Side-chain swaps in a nanobody modelled against a Botrytis CFEM domain protein

The nanobody covered a surface of the Botrytis extracellular membrane CFEM domain-containing protein made up of loops, adjoining strands and a little helix, where aromatic side chains lay among charged ones. The target sequence used may represent only one domain of the protein. All structures and effects described here were computed, and none was measured.

Target sequence: MKFIYFGFLLAATTAYACGDNAYRCKNPDKSVDEMWQVTHKICNNLQEDDCYCSHWAEYYCDPYGGNIGKFKQQCEDEGENWYWSEC

Starting nanobody (VHH, 126 residues): QVQLQESGGGLVQAGGSLRLSCAASGNNFSILNSGWYRQAPGKERELVASIYNNGYTKYADSVKGRFTISRDNAKNTVYLQMNSLKPEDTAVYYCAAELYQTVGGRARPLSDSIYWGQGTQVTVSS

Predicted structure:
């Protein structure tokens, strides 16, 4: 399913609220869109779902089990200034 | 230890203005994302506004056009300018921040979770 860009901020139609252990890839040298693109790519590759983090009004990845560690490692594998943070 | 300290709250008449400040104290960190939340009695805490280190901002629909978030990186301080205040803006306002540090040329989270301030009361009388 493809998300509609531009203006879709009004509808969070496919994501549930994040609980514990939801993560995003972060890089202080990158734009918000780039950080999401990396997060979403890794999340999809792990076949995990997005969730909505109300703390920042942003989508996060909601990995389970061993995929938590894999998500964190794959964020860091993107480069020196890539890390992860929890919702 | 990093601490976030809010200031600038108080009692104000409807239509008035307040400016909240959130100072992050401590050493060897930077703010990636920061924001202001509010919680009225009996309600859930809600994001009011946020700002990333590159200046990207978000606002709740209820405050757009009235509130402005900004940051001063030299002072590690985040501001919320609140204009045209309404009684429904009455709440405790909390500062929140996501912090990072650079160790050996690599960015790392300073914590696994968001840092929160203690809150400052804003009361808007009619």
């Amino acid at each position: 399913m493809k998300f509609i860009y531009f203006g879709f901020l009004l509808a969070a139609t496919t994501a549930y609220a994040c609980g514990d252990n939801a993560y995003r890839c972060k890089n202080p040298d990158k734009s918000v869109d780039e950080m999401w693109q990396v997060t979403h790519k890794i999340c999809n590759n792990l076949q995990e779902d997005d969730c909505y983090c109300s703390h920042w009004a942003e989508y996060y990845c909601d990995p389970y089990g061993g995929n938590i560690g894999k998500f964190k490692q794959q964020c860091e594998d993107e480069g020196e200034n890539w890390y992860w943070s929890e919702c | 230890q990093v601490q976030l300290q809010e200031s600038g709250g108080g009692l104000v008449q409807a239509g008035g203005s307040l400016r909240l400040s959130c100072a992050a104290s401590g050493n060897n960190f930077s703010i990636l994302n920061s924001g202001w939340y509010r919680q009225a009695p009996g309600k859930e805490r809600e994001l009011v506004a946020s700002i990333y280190n590159n200046g990207y901002t978000k606002y709740a629909d209820s405050v757009k056009g009235r509130f402005t978030i900004s940051r001063d990186n030299a002072k590690n301080t985040v501001y919320l300018q609140m204009n045209s205040l309404k009684p429904e803006d009455t709440a405790v306002y909390y500062c929140a921040a996501e912090l990072y540090q650079t160790v050996g040329g690599r960015a790392r989270p300073l914590s696994d979770s968001i840092y929160w301030g203690q809150g400052t009361q804003v009361t808007v009388s009619s």

Residues were numbered sequentially along each chain, without an antibody numbering scheme. In the starting model, the binder's framework and all three CDRs converged on target H55 and W56. CDR2 also reached target V32, M35 and E58, while CDR3 lay across target K26, P28, N81, Y83 and S85. Every swap was made in the binder, and each mutant was built on and compared with the incumbent, the best design up to that point.

1. A96W+R108I was expected to reduce affinity sharply. Both positions lay in CDR3, where A96 had only grazed target W56 and R108 had only grazed target Y83. The mutant could not be placed on the target with confidence. A tryptophan may have been too large for the space beside W56, but the two swaps were not separated.

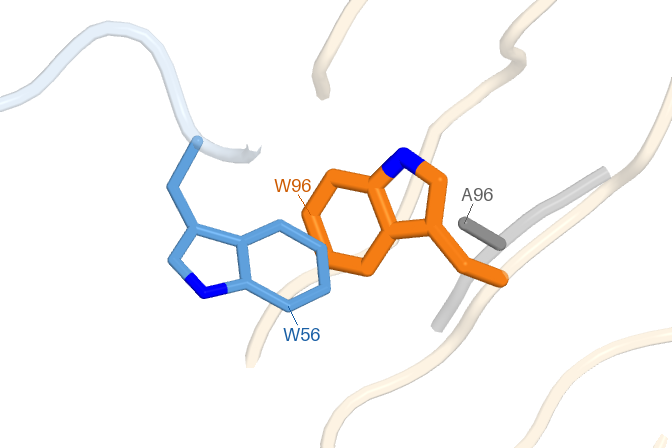
Close-up of A96W beside target W56, with the old side chain in gray, the new one in orange and the target in blue. Only one of the repeated predictions is pictured each time, with dashes for its possible hydrogen bonds; some don't hold up in repeat predictions, and the text doesn't count them.

2. A107L improved predicted binding. The CDR3 alanine had rested against target P28, N81 and Y83, with a backbone hydrogen bond to N81. Leucine kept the packing without that bond, and its larger nonpolar side chain plausibly filled the space by the proline and tyrosine rings more fully. Elsewhere, binder E98 gained packing against target W56, and binder R106 gained hydrogen bonds to the backbone of target E76 and W82. This mutant became the incumbent.

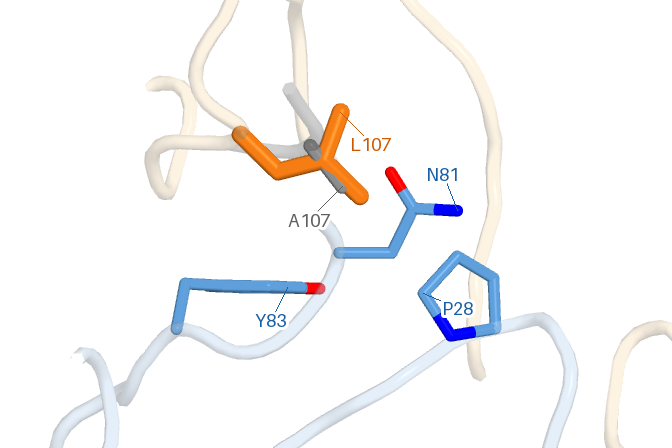
Close-up of A107L with target P28, N81 and Y83.

3. D112E left predicted binding essentially unchanged. The CDR3 aspartate had brushed target E86, and the longer glutamate made no consistent contact with the target. Exchanging one acid for another at the rim apparently mattered little, and D112 stayed.

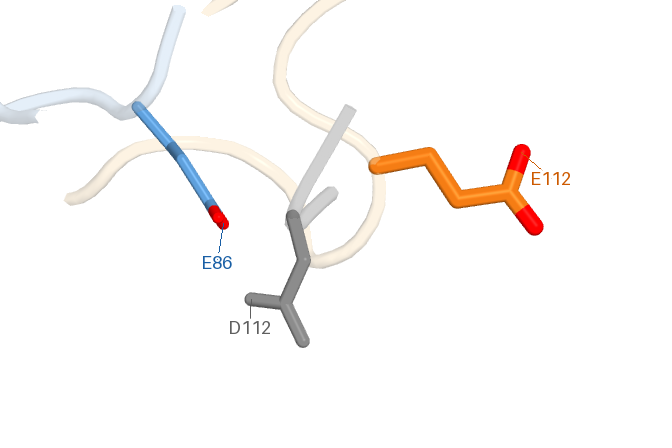
Close-up of D112E with target E86.

4. A97L performed about as well as the incumbent in silico. Alanine and leucine at this CDR3 position both made only glancing contact with target W56, so the added bulk found no new surface to cover. The swap was not kept.

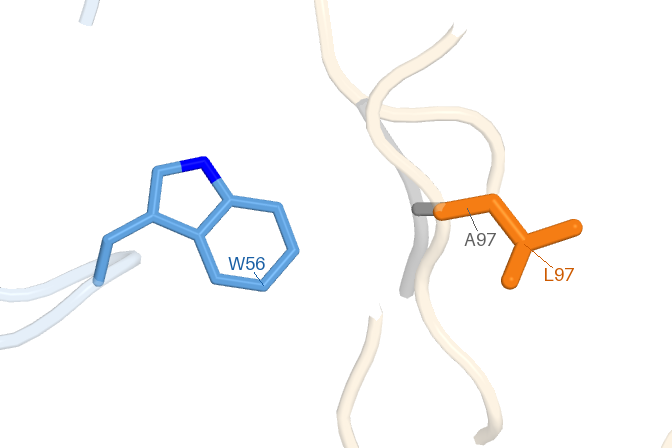
Close-up of A97L with target W56.

5. With Y100L, predicted binding was greatly reduced. The CDR3 tyrosine had packed against target P28 and Y83, and the leucine mutant yielded no reliable binding geometry. A flat aromatic ring is well suited to lying against proline and tyrosine rings, and leucine probably could not reproduce that fit.

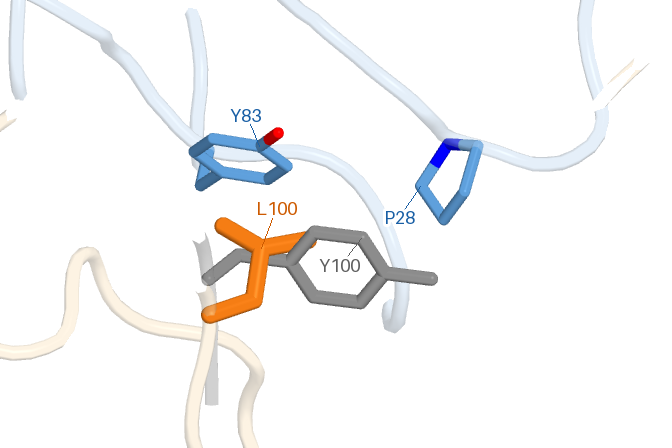
Close-up of Y100L with target P28 and Y83.

6. Y100I underperformed the incumbent in silico by a wide margin. Isoleucine still touched target P28 and Y83, as the tyrosine had. Reaching the same partners with a nonpolar group was therefore not enough, which suggested that the size or shape of the tyrosine mattered.

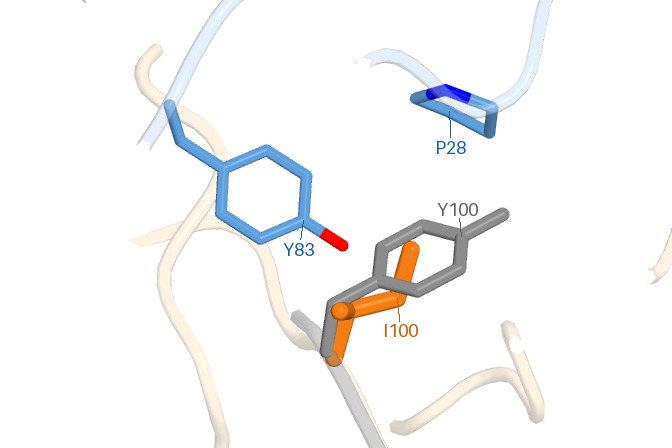
Close-up of Y100I with target P28 and Y83.

7. For P109L, a large loss of affinity was predicted. Leucine, like the CDR3 proline, packed against target Y83, but contacts shifted elsewhere. Binder Y100 left target P28, and binder N53 and K58 lost their hydrogen bonds to the backbone of target P28 and W56, respectively. In exchange, binder L32 met target Y83, binder N53 packed against P28, and binder N54 bonded to the backbone of target K30. Proline restricts the backbone and may have held CDR3 in a shape that seated the whole interface.

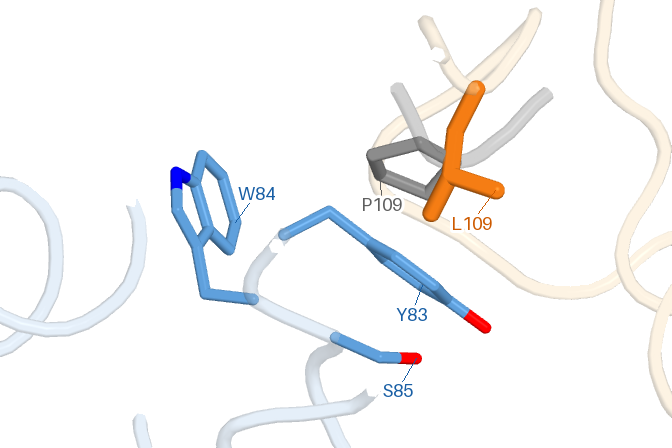
Close-up of P109L with target Y83, W84 and S85.

8. I114D made no appreciable difference to predicted binding. The CDR3 isoleucine had packed against target H55 and W56. Aspartate kept that packing and accepted hydrogen bonds from both residues, whose rings carry NH groups. Binder Y37 gained a hydrogen bond to H55, while binder K58 lost its bond to the W56 backbone. The gains may have been offset by that loss and by the cost of partly burying a charge. I114 was retained.

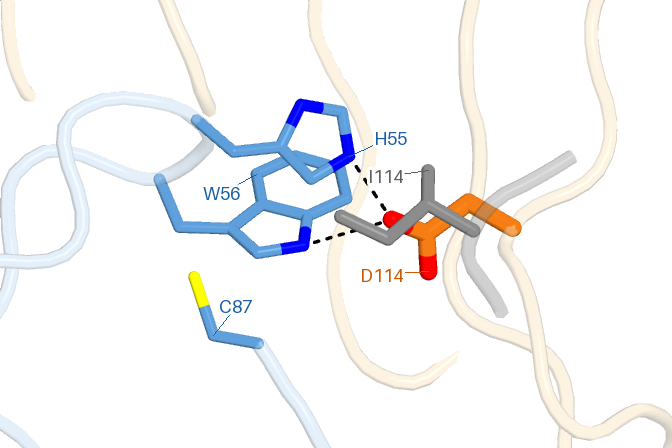
Close-up of I114D with target H55, W56 and C87.

9. N33I+N54R outperformed the incumbent in silico. In CDR1, isoleucine packed against target W56 as asparagine had, but offered the indole ring a nonpolar surface. In CDR2, N54 had scarcely reached target K30 and S31, whereas the longer arginine lay against target D29 and K30. Its charge may have suited D29, although no salt bridge was seen. Either swap or both could have supplied the gain, and both were carried into the new incumbent.

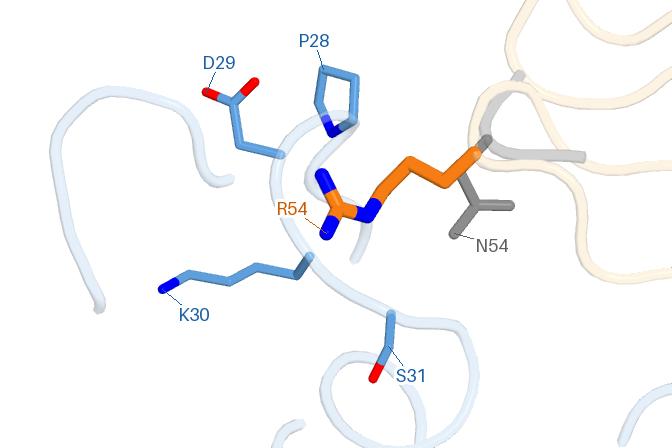
Close-up of N54R with target P28, D29, K30 and S31.

10. Predicted binding was unchanged by K58R. In the incumbent's model, this CDR2 lysine donated hydrogen bonds to the backbone of target W56 and A57. Arginine kept the W56 bond, dropped the A57 bond and formed a salt bridge with target E58, as lysine had in the starting model. Either long, basic side chain seemed adequate, and K58 remained.

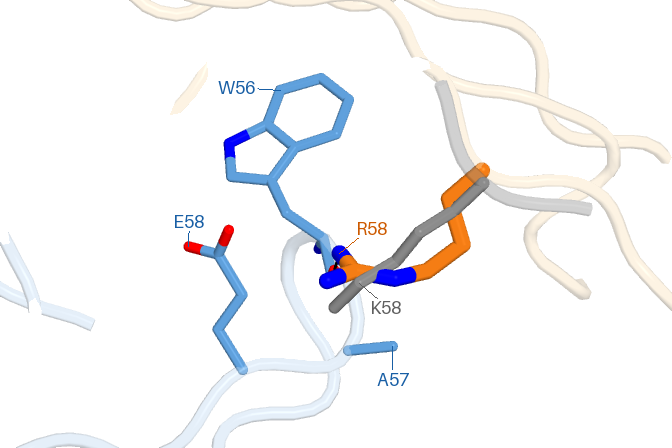
Close-up of K58R with target W56, A57 and E58.

11. R108H was expected neither to enhance nor to reduce affinity. Histidine, like the CDR3 arginine before it, only skimmed target Y83, so the position seemed to contribute little directly. The incumbent stood.

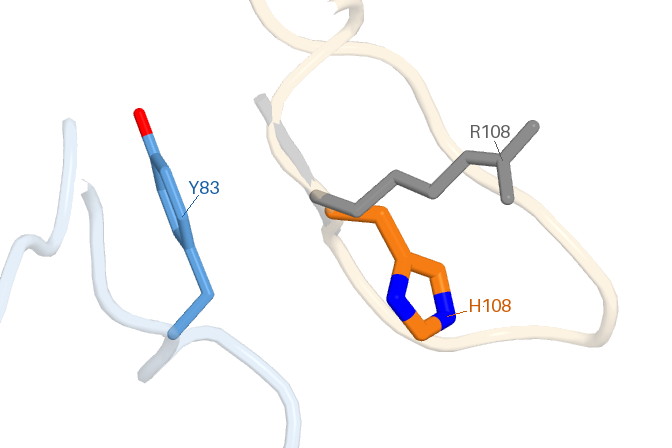
Close-up of R108H with target Y83.

12. E98Y+I114L strongly reduced predicted binding. In CDR3, E98 had formed a salt bridge with target K26, hydrogen-bonded to target W56 and S85, and packed against W56. Tyrosine gave all this up and merely rested against S85. L114 preserved the isoleucine's packing against target H55 and W56. Binder K58 gained contact with target A57, and binder R106 lost its bond to the backbone of target W82. Loss of the glutamate's polar network was the likelier cause, though neither swap was tested alone.

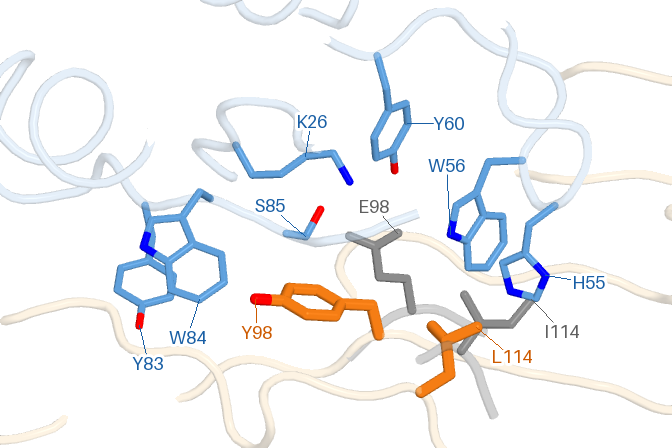
Close-up of E98Y+I114L with target K26, H55, W56, Y60, Y83, W84 and S85.

13. Y100L+I114T underperformed in silico. This time L100 was modelled against target P28 and Y83, the tyrosine's partners. T114 packed against and hydrogen-bonded to target H55, but lacked the isoleucine's contact with target W56. Binder Y37 and W116 gained contacts with H55, while binder E98 lost its hydrogen bond and packing with W56 and gained packing against target K26. Mutant 5 pointed to Y100L as a cause. The milder drop here could not be credited to I114T, because the incumbent had also changed since then.

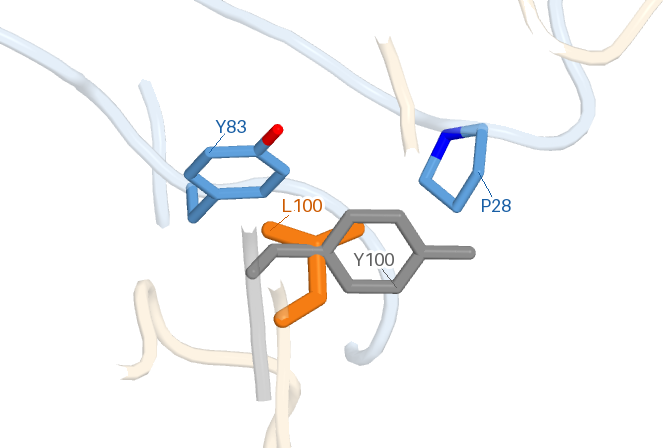
Close-up of Y100L with target P28 and Y83.

14. S113P was expected to enhance affinity. The CDR3 serine had made no persistent contact with the target, whereas proline packed against target C87, the last residue of the chain. The ring added a small nonpolar contact and may also have stiffened the loop next to binder I114. The mutant replaced the incumbent.

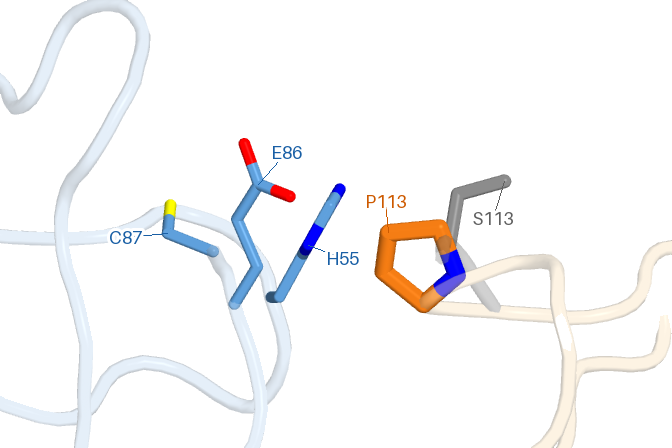
Close-up of S113P with target H55, E86 and C87.

15. S34A roughly matched the incumbent in predicted binding. Both small side chains at this CDR1 position lay at the limit of contact with target W56. Binder Y37 lost its packing against W56 at no evident cost. The serine hydroxyl appeared dispensable, but the swap was not adopted.

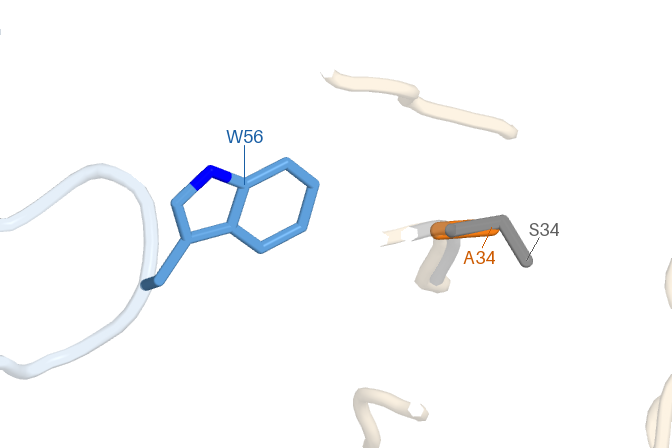
Close-up of S34A with target W56.

16. Predicted binding fell steeply with R106N. The CDR3 arginine had hydrogen-bonded to the backbone of target E76, and the mutant gave no trustworthy model of the complex. Asparagine can also donate hydrogen bonds, but it is much shorter and uncharged, so it probably could not reach that carbonyl or complement the nearby acidic residues.

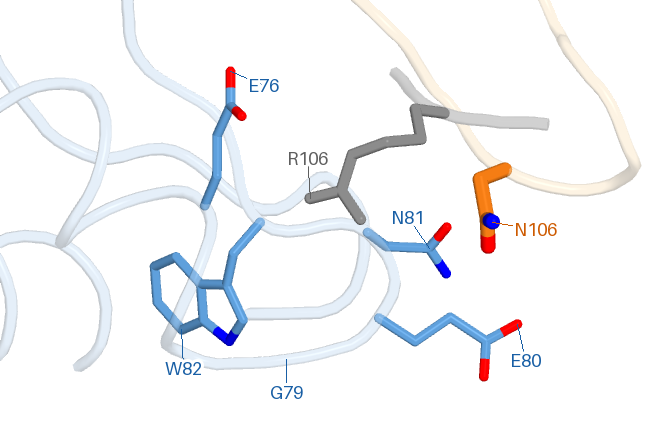
Close-up of R106N with target E76, G79, E80, N81 and W82.

17. Y100V reduced predicted binding. Valine kept the tyrosine's contact with target Y83 but did not reach target P28. Like leucine and isoleucine, it seemed an inadequate substitute for the aromatic ring, although the contacts did not explain why the smallest replacement cost less than either larger one alone. Y100 was retained.

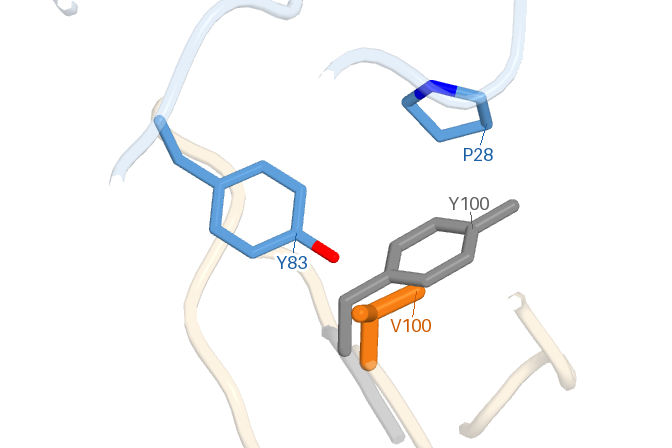
Close-up of Y100V with target P28 and Y83.

The best design overall was mutant 14, which carried N33I+N54R+A107L+S113P. It far outperformed the starting nanobody in silico, and its interface was predicted with confidence.

Final nanobody: QVQLQESGGGLVQAGGSLRLSCAASGNNFSILISGWYRQAPGKERELVASIYNRGYTKYADSVKGRFTISRDNAKNTVYLQMNSLKPEDTAVYYCAAELYQTVGGRLRPLSDPIYWGQGTQVTVSS

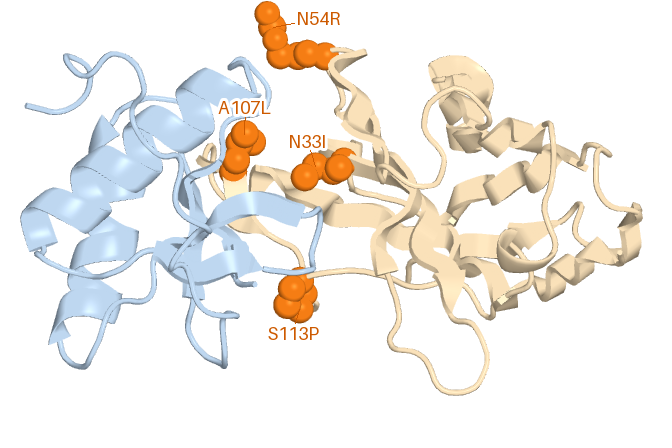
The whole final complex, with the target in pale blue, the binder in pale orange and the side chains that differ from the start as orange spheres.

Taken together, the predictions favored a binder that engaged two ring-rich patches of the target. At target P28 and Y83, they favored tyrosine at binder position 100, leucine over alanine at 107, and proline at 109. Target W56 was enclosed by binder I33, Y37, L47, S50, A96, E98 and I114. Around these patches, the models supported an acid at binder 98 facing target K26, a long basic side chain at 58 near target E58, and arginine at 106 reaching the backbone of target E76. Proline at 113 against target C87 was also favored, as were I33 and R54 as a pair. Binder L32, Y52, N53 and Y56 made further contacts but were never varied.

The swaps tried singly at binder positions 34, 97, 108, 112 and 114 were tolerated without predicted gain. The predictions argued against aliphatic replacements for Y100, leucine in place of P109 and asparagine in place of R106. With less certainty, because these were tested only in pairs, they also argued against giving up the acid at 98 or placing a bulky ring at 96.